The target is cytochrome c from Xanthomonadaceae, and the binder is a small protein of 76 residues.

Target sequence: MPPVRALLMPASLLFLAACQPAGPRAVASLPPASTSATGGDLLARGEYLVRIAGCNDCHTPGYAESGGKVDKAGWLVGSPMGFHGPWGTTYASNLRLRMQQLTEAQWLEYSANLRTRPIMPDFAVRDMSEEDRRAIYRFVHALGAAGQPAPEALPPGRTPPPPYFGMVLPAPPSPPAAAQ

Starting binder sequence: MTFQELFDMYGITTAEQMDEFIEAFREANPGKDFESYEKKIRKLGAAVLEADDESEREKAVSAFFMELFIFSSRPN

Computed backbone of the complex, before any changes:
Amino acid sequence: MPPVRALLMPASLLFLAACQPAGPRAVASLPPASTSATGGDLLARGEYLVRIAGCNDCHTPGYAESGGKVDKAGWLVGSPMGFHGPWGTTYASNLRLRMQQLTEAQWLEYSANLRTRPIMPDFAVRDMSEEDRRAIYRFVHALGAAGQPAPEALPPGRTPPPPYFGMVLPAPPSPPAAAQ
Amino acid sequence: MTFQELFDMYGITTAEQMDEFIEAFREANPGKDFESYEKKIRKLGAAVLEADDESEREKAVSAFFMELFIFSSRPN
């Protein structure tokens, strides 16, 4: 196979993409997925996708703070960091446990229809091809189980325990009267 | 609550309403470096108003609120 790395651009371009909302990305320059991917090819592609899609930024404690210097043994174990706002408080789940609890077919259906509370960018997962969602599953599943479940989400109006990031929004307009 | 449901509570349909929302957001986050992020925040807000269908609007709303969350979460 020609070296796909020449088309995938260095991680520095992908770092910029990981810190920004959707827009022109090096992902558009990726070669098409192989028409007959093997198990090893999917594992390598899954690792690549996890690195560039930013899964570690939220699902791996210490990843962003270290500049991405976390060994794979500690990847995607979920985080006790709260993401707090009008939705309540959500936590990045332990994907190492989740992928062990789902079959590949269950993951493909789940990820194709992913709808979550903030701040997980569920649309980005839904936009991935089926083969890329499969590659992510196979890579994360092959890492094996690790860690423990992330904290359960908290309902709106409850102050989470530290640490957490909070979103501060202006108050919305009052709704019209009940005869609305 | 989704980001789309949250956004809908504000009733923003015009560029003037978006500008008012973004200024109110800035005021709700005093002491942060809004100037460095203002151009990106306003570009994402404009993309919400320019979206052609519901699916593109949902993505634009999510990107907009993700940027607001990241900004609001930064240290002063």
């Amino acid at each position: 196979m020609p070296p796909v790395r020449a088309l995938l651009m260095p991680a520095s371009l992908l770092f910029l993409a990981a810190c920004q909302p959707a827009g022109p990305r090096a992902v558009a320059s990726l070669p098409p997925a192989s028409t007959s991917a093997t198990g090893g090819d999917l594992l390598a592609r899954g690792e690549y996708l996890v690195r560039i899609a930013g899964c570690n930024d939220c699902h791996t404690p210490g990843y962003a703070e270290s500049g991405g210097k976390v060994d794979k043994a500690g990847w995607l174990v979920g985080s006790p960091m709260g993401f707090h706002g009008p939705w309540g408080t959500t936590y990045a789940s332990n994907l190492r446990l989740r992928m062990q609890q789902l079959t590949e077919a269950q993951w493909l259906e789940y990820s194709a229809n992913l709808r979550t509370r903030p701040i997980m960018p569920d649309f980005a997962v839904r936009d991935m091809s089926e083969e890329d969602r499969r590659a992510i599953y196979r890579f994360v599943h092959a890492l094996g189980a690790a860690g423990q479940p992330a904290p359960e989400a908290l309902p709106p109006g409850r102050t989470p325990p530290p640490p957490y990031f909070g979103m501060v929004l202006p108050a919305p307009p009052s709704p019209p009267a009940a005869a609305q | 609550m989704t980001f789309q449901e949250l956004f809908d509570m504000y009733g923003i349909t015009t560029a003037e309403q978006m500008d008012e929302f973004i200024e109110a957001f800035r005021e709700a986050n005093p002491g942060k470096d809004f100037e460095s992020y203002e151009k990106k925040i306003r570009k994402l807000g404009a993309a919400v108003l320019e979206a052609d269908d519901e699916s593109e609007r949902e993505k634009a709303v999510s990107a907009f609120f993700m940027e607001l969350f990241i900004f609001s979460s930064r240290p002063n």

Every structure and every effect described here was computed by a prediction model, not measured, and real binding may differ.

The first mutant carried one swap, Leu6→Tyr, in helix 1 of the binder, and was compared with the starting design, which was the running best at this point. The mutant's interface with the target was predicted to be far worse than that of the running best. Leu6 had rested against the target's Pro86, Trp87 and Leu169, and Tyr6 kept only Pro86. The binder also shifted in its modelled pose: its Met9 picked up the target's Pro176, while its Phe69 lost Trp87 and the side chain of its Ser72 lost a hydrogen bond to the backbone of Val168. A plausible reason is that tyrosine, bulkier than leucine and tipped with a polar hydroxyl, fitted this greasy spot poorly. The starting design remained the running best.

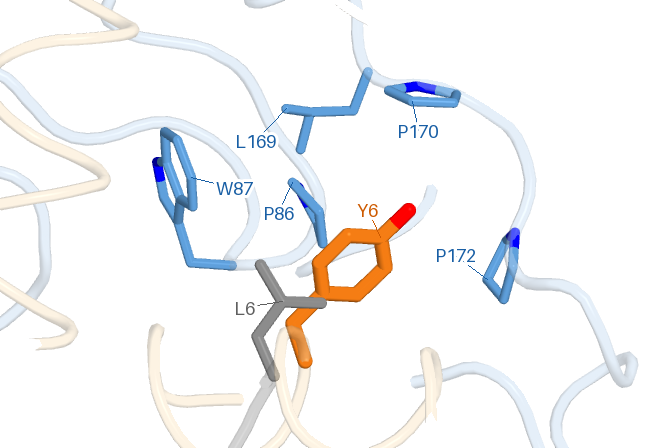
The Leu6→Tyr swap, with the old side chain in gray, the new one in orange and the target's Pro86, Trp87, Leu169, Pro170 and Pro172 in blue. In every panel, a dashed line is a polar contact in that particular model; the description keeps to bonds found in a majority of the models.

The next mutant paired Phe3→Trp, in helix 1, with Glu67→Arg, in helix 4. With both swaps in place, the binder was predicted to bind about as before. Phe3 had lain against the target's Trp87, Pro118 and Ile119; Trp3 kept all three and added Met167, as a larger aromatic side chain might. Residue 67 had no steady contact with the target as either glutamate or arginine. Elsewhere, the binder's Glu58 gained a salt bridge with the target's Arg126. These extra contacts brought no predicted gain, and the contacts don't show why. Neither swap was carried forward.

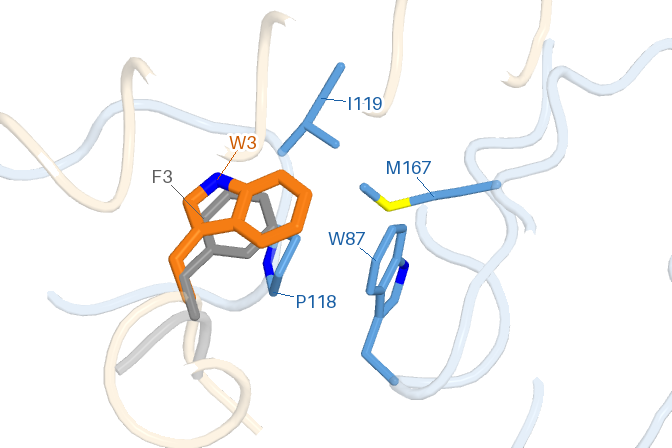
The Phe3→Trp swap beside the target's Trp87, Pro118, Ile119 and Met167.

Position 6 came up again in a mutant with Leu6→Glu and Lys40→Met, the second of these in helix 3. It was predicted to be looser than the running best. Glu6 still touched the target's Pro86 and Leu169 but lost Trp87, and the binder's Met1 lost Trp87 too. Glu58 again gained a salt bridge with Arg126, which evidently did not make up the difference. Residue 40 had no steady contact before or after. The likely trouble is a negative charge placed among nonpolar target side chains, although the paired swap leaves some doubt. The running best stayed as it was.

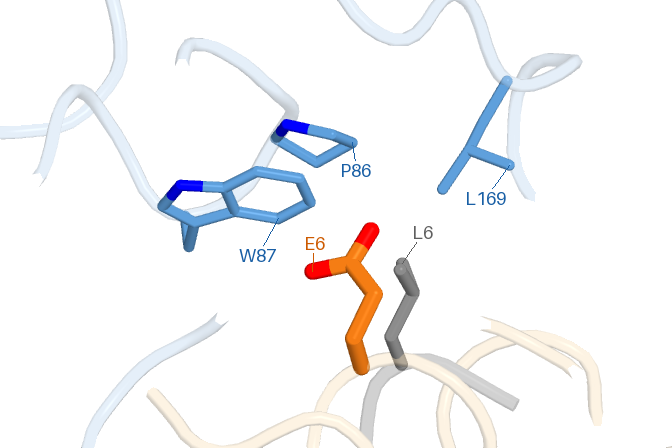
The Leu6→Glu swap beside the target's Pro86, Trp87 and Leu169.

Another mutant combined Leu44→Val, in helix 3, with Leu68→Tyr, in helix 4. Its interface was predicted to be far worse than that of the running best. Residue 44 had no steady contact with the target in either form. Leu68 had met the target's Met167 and Leu169 only lightly, whereas Tyr68 pressed against Met167, Val168 and Leu169, and its side chain formed a hydrogen bond to the backbone of Val168. Other binder residues lost ground: Phe25 let go of Leu169, Phe69 let go of Trp87, and the side chain of Asn29 lost its own hydrogen bond to the backbone of Val168. Perhaps the bulky tyrosine claimed space and a bonding partner that its neighbors had been using. Both swaps were dropped.

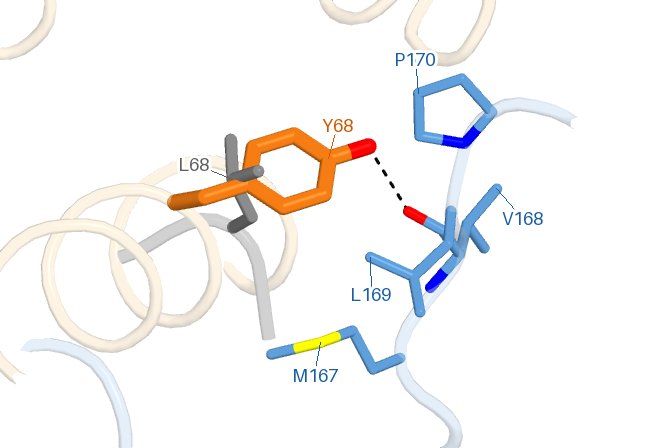
The Leu68→Tyr swap beside the target's Met167, Val168, Leu169 and Pro170.

Two positions in helix 4 changed together in the mutant with Ala63→Asn and Leu68→Ala. This binder was predicted to bind about as before. Ala63 had made no steady contact, and Asn63 only grazed the target's Phe123. Ala68 kept a slight touch on Met167 and lost the one on Leu169, as its smaller side chain would suggest. With so little gained or lost at either position, a flat result is unsurprising. The running best was unchanged.

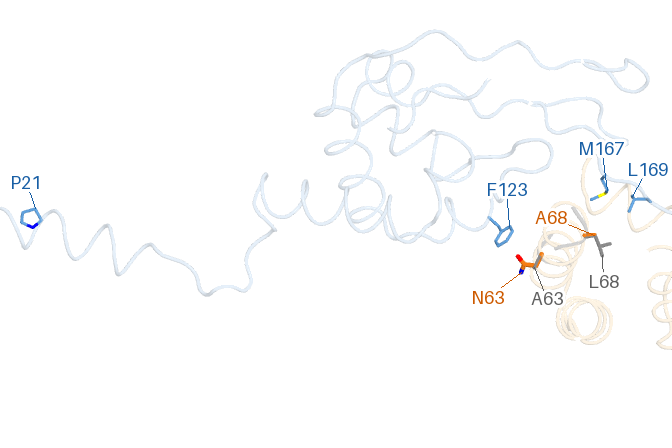
The Ala63→Asn and Leu68→Ala swaps, with the target's Pro21, Phe123, Met167 and Leu169.

The following mutant carried Lys59→Ile and Ser73→Glu, both in helix 4, and was predicted to be looser than the running best. Lys59 had touched the target's Phe123 and formed a salt bridge with Asp127. Ile59 kept the first contact but, having no charge, could not keep the second. Glu73 stayed against Phe165, as Ser73 had. The binder's Phe69 also lost Trp87, and the side chain of Ser72 lost its hydrogen bond to the backbone of Val168. The missing salt bridge is a reasonable suspect, but the two swaps were not tested apart. Neither was kept.

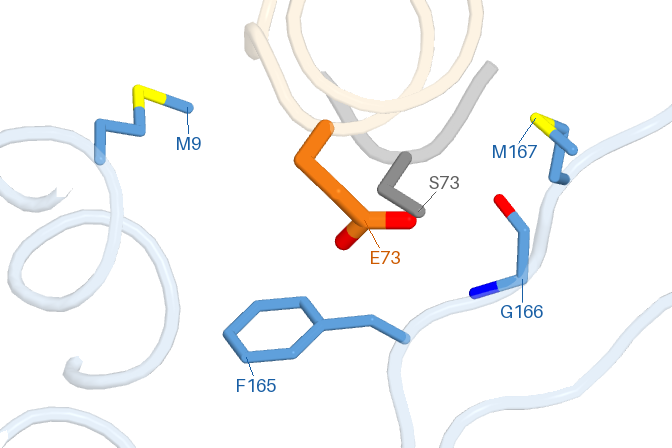
The Ser73→Glu swap, with the target's Met9, Phe165, Gly166 and Met167.

A single swap, Met1→Ile, then changed the loop at the start of the binder. The mutant's interface was predicted to be worse than that of the running best. Met1 had rested against the target's Pro86 and Trp87, and Ile1 kept only Trp87. Methionine's longer side chain may simply have covered more of this nonpolar patch. The swap was not carried forward.

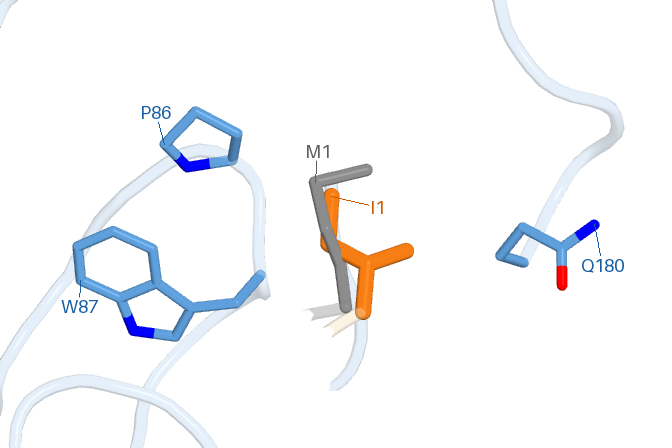
The Met1→Ile swap, with the target's Pro86, Trp87 and Gln180.

The next mutant joined Leu6→His, in helix 1, to Ala63→Ile, in helix 4. With these swaps the binder was predicted to bind more loosely. His6 held on to the target's Pro86 but lost Trp87 and Leu169. Ile63, by contrast, made a contact with Phe123 that Ala63 had lacked. The loss at position 6 may have outweighed the gain at 63, since histidine is more polar than leucine, but the pair cannot settle that. The running best still had its original residues at both positions.

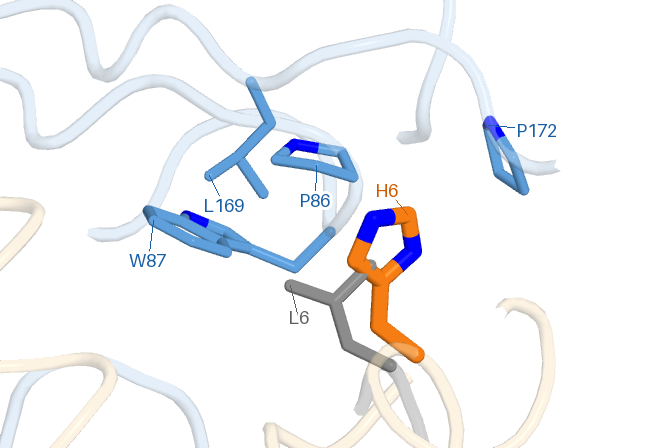
The Leu6→His swap, with the target's Pro86, Trp87, Leu169 and Pro172.

A further mutant carried Thr2→Tyr, in the opening loop, and Phe69→Ile, in helix 4. It was predicted to be looser than the running best. Thr2 had touched the target's Pro118 only slightly, while Tyr2 lay against Arg115, Thr116 and Arg117. Phe69 had reached Phe83, Trp87, Ile119, Phe165 and Met167, and Ile69 kept only Ile119 and Met167. The binder's Phe3 also lost Trp87, and the side chain of Ser72 lost its hydrogen bond to the backbone of Val168. The lost contacts fit the result, but it cannot be pinned on either swap. Both were set aside.

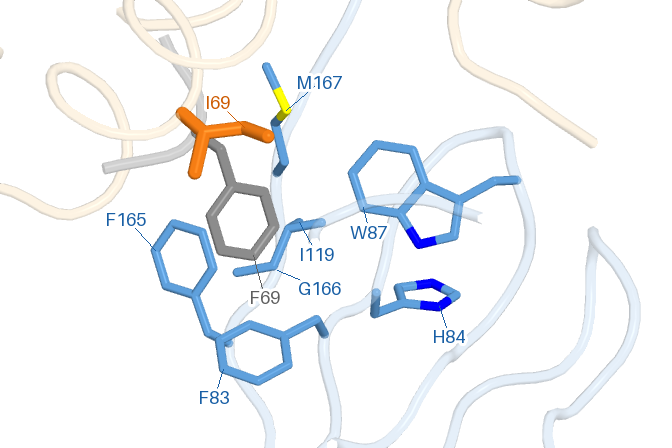
The Phe69→Ile swap, with the target's Phe83, His84, Trp87, Ile119, Phe165, Gly166 and Met167.

Position 63 in helix 4 was then changed alone, as Ala63→Phe. The mutant's interface was predicted to be better than that of the running best. Ala63 had made no steady contact with the target, and Phe63 settled against the target's Phe123. Nearby, the binder's Met66 moved its contact from Ile119 to Pro121. The likely benefit is the larger nonpolar, aromatic surface now offered to Phe123. Because the swap stood alone, the predicted gain belongs to it. Ala63→Phe was carried forward, and this mutant became the running best.

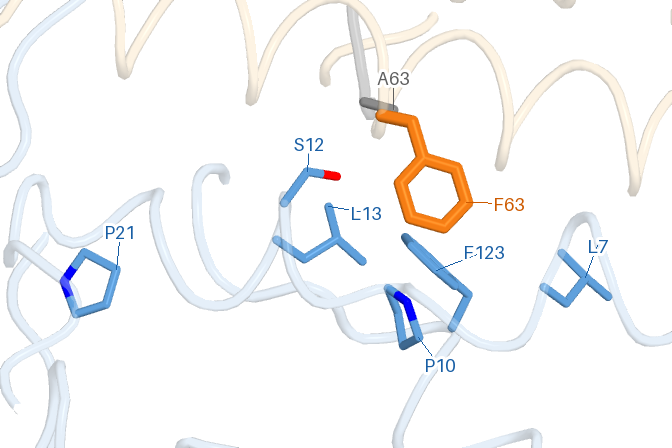
The Ala63→Phe swap, with the target's Leu7, Pro10, Ser12, Leu13, Pro21 and Phe123.

Built on that background, the next mutant added Ala28→Leu, in helix 2, and Phe69→Tyr, in helix 4. The binder was predicted to bind more loosely. Leu28 turned light touches on the target's Val168, Leu169 and Pro170 into firmer contacts. Tyr69 kept the contacts of Phe69 and added side-chain hydrogen bonds to the backbones of His84 and Phe165. Yet the side chains of the binder's Asn29 and Ser72 both lost their hydrogen bonds to the backbone of Val168. Those losses may have mattered more than the gains, though the contacts alone do not prove it. The running best kept Ala28 and Phe69.

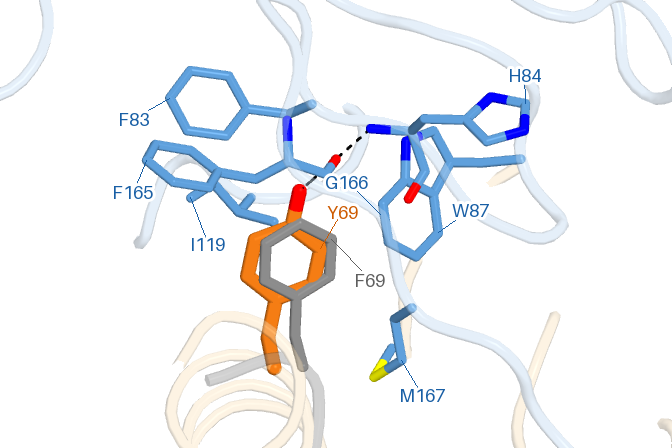
The Phe69→Tyr swap, with the target's Phe83, His84, Trp87, Ile119, Phe165, Gly166 and Met167.

Met1→Ile was tried once more, this time with Phe63 in place. The mutant was predicted to be looser than the running best. As before, residue 1 lost the target's Pro86 and kept Trp87. The same prediction in two backgrounds strengthens the inference that the longer methionine suits this patch better. Met1 stayed.

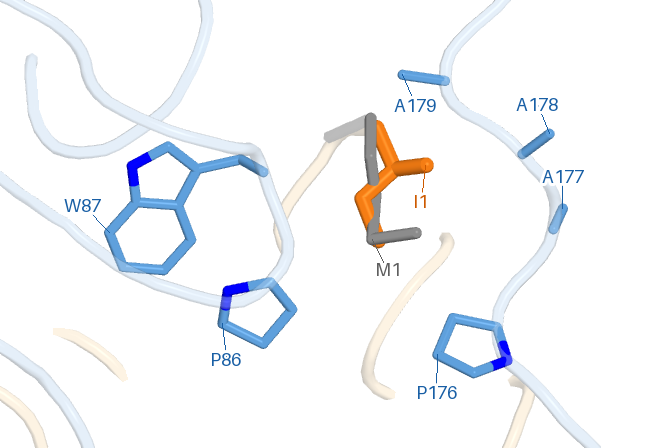
The Met1→Ile swap, with the target's Pro86, Trp87, Pro176, Ala177, Ala178 and Ala179.

The next mutant carried Tyr10→Phe, in helix 1, and Phe21→Leu, in helix 2. Its interface was predicted to be far worse than that of the running best. The side chain of Tyr10 had formed a hydrogen bond to the backbone of the target's Pro170 while lying against Pro170 and Pro172. Phe10, without a hydroxyl, lost the bond, and it lost Pro172 as well. Leu21 brushed Pro170, where Phe21 had made a firm contact, and the binder's Leu6 lost Leu169. The missing hydroxyl and the smaller side chain at 21 both fit the result, and their shares cannot be separated. Neither swap was kept.

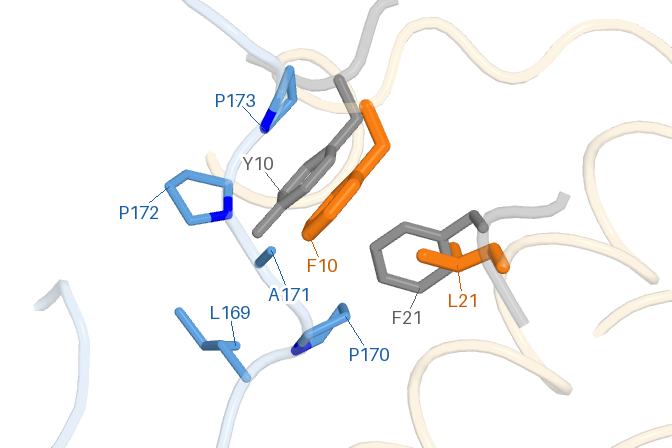
The Tyr10→Phe and Phe21→Leu swaps, with the target's Leu169, Pro170, Ala171, Pro172 and Pro173.

Position 6 changed alone again, in the mutant with Leu6→Lys. With this swap the binder was predicted to bind far more loosely. In the running best, Leu6 touched the target's Pro86 and Leu169, and Lys6 still touched both. The only contact lost was the one between the binder's Phe3 and the target's Ile119. The contacts therefore explain little, but a positive charge in nonpolar surroundings is a likely cost. Leu6 was retained.

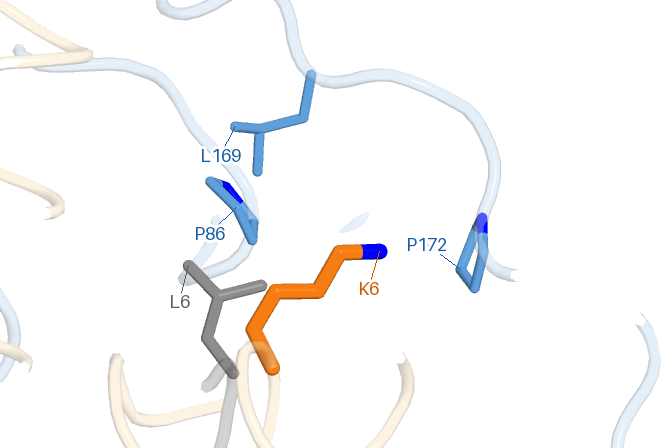
The Leu6→Lys swap, with the target's Pro86, Leu169 and Pro172.

Another mutant carried Glu67→Gln and Ile70→Ser, both in helix 4. It was predicted to be indistinguishable from the running best. None of the four side chains, old or new, made a steady contact with the target, which fits the flat prediction. The running best went on unchanged.

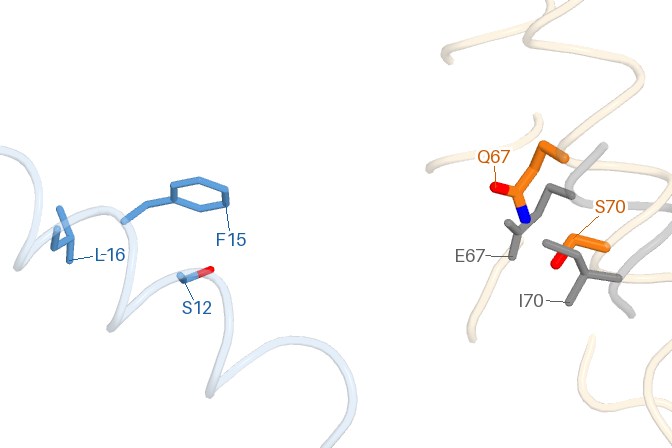
The Glu67→Gln and Ile70→Ser swaps, with the target's Ser12, Phe15 and Leu16.

Beside Phe63, the next mutant carried the single swap Ser62→His, in helix 4. The mutant's interface was predicted to be better than that of the running best. Ser62 had touched the target's Phe123, and His62 touched both Phe123 and Pro121. The binder's Met66 exchanged Pro121 for Ile119, Leu6 regained Trp87, and Glu58 gained a salt bridge with Arg126. Histidine's larger, aromatic ring probably covers more of this surface than serine can. Ser62→His was carried forward alongside Ala63→Phe, giving a new running best.

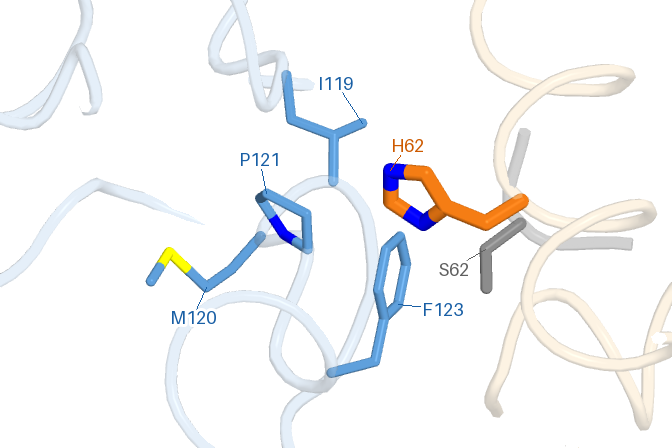
The Ser62→His swap, with the target's Ile119, Met120, Pro121 and Phe123.

The next mutant added Leu68→Ile and Phe69→Leu, adjacent swaps in helix 4. With both, the binder was predicted to bind tighter. Ile68 made a firm contact with the target's Met167, where Leu68 had only grazed Met167 and Leu169. Leu69 kept Phe165, Gly166 and Met167 but gave up Phe83, Trp87 and Ile119. The binder's Phe21 gained Leu169, and Asn29 and Ser72 each gained contact with Val168; against that, Leu6 lost Trp87, and Phe25 lost Leu169 and Pro170. With contacts both won and lost, the tally does not explain the predicted gain, nor does it show which swap mattered. Both were carried forward.

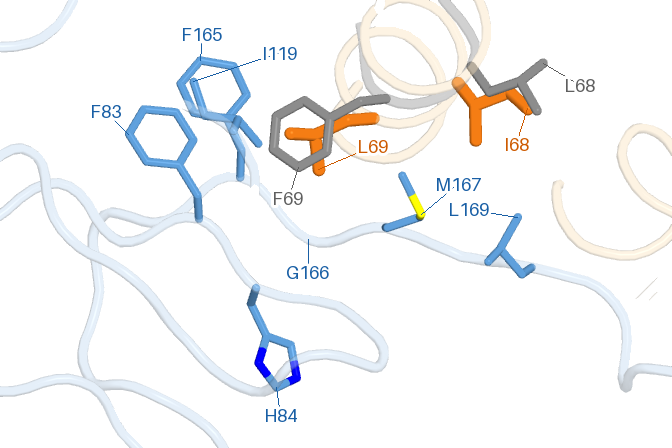
The Leu68→Ile and Phe69→Leu swaps, with the target's Phe83, His84, Ile119, Phe165, Gly166, Met167 and Leu169.

That mutant was the overall best. It combined Ser62→His, Ala63→Phe, Leu68→Ile and Phe69→Leu, and was predicted to bind far better than the starting design.

Final binder sequence: MTFQELFDMYGITTAEQMDEFIEAFREANPGKDFESYEKKIRKLGAAVLEADDESEREKAVHFFFMEILIFSSRPN

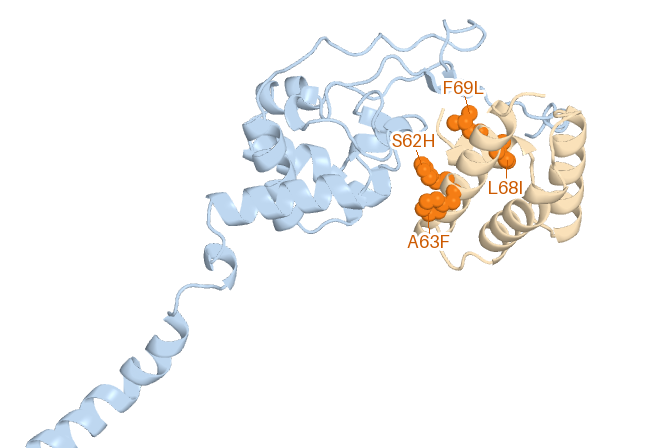
The whole final complex, with the target in pale blue, the binder in pale orange and the side chains that differ from the start as orange spheres.

Taken together, the predictions favor a binder that meets this target with a mostly nonpolar face, supported by a few well-placed polar and charged groups. At position 6, near the target's Pro86 and Leu169, they favor leucine: tyrosine and lysine were each predicted to be far worse alone, and glutamate and histidine fared worse in pairs. At position 1, they favor a long, flexible nonpolar side chain such as methionine over isoleucine. Position 3 appears to accept either phenylalanine or tryptophan, though tryptophan was tried only alongside another swap.

Against the target's Pro170 and Pro172, tyrosine at 10 and phenylalanine at 21 look worth keeping together, since changing both was predicted to be costly. The clearest gains came along helix 4, where an aromatic side chain at 63 and another at 62 were each favored alone, beside the target's Phe123. Isoleucine at 68 and leucine at 69 were favored as a pair only, while tyrosine at either position appeared in a weaker mutant, each time with another swap.

Lysine at 59 is worth keeping for its salt bridge with the target's Asp127, though its loss was tested only alongside another swap. Glu58 pairs with Arg115 and Arg126 in the final model, but it also lies near the like-charged Asp122, and it was never varied. Nor were Asn29 and Ser72, whose side chains bond to the backbone of Val168; several weaker mutants lost one or both of those bonds, so they are sensible to preserve. Positions 67 and 70, which lack steady contact, seem free to change. What the predictions advise against is charge at position 6, a shortened reach at position 1, and judging a swap by its new contacts alone, because several mutants gained contacts without any predicted improvement.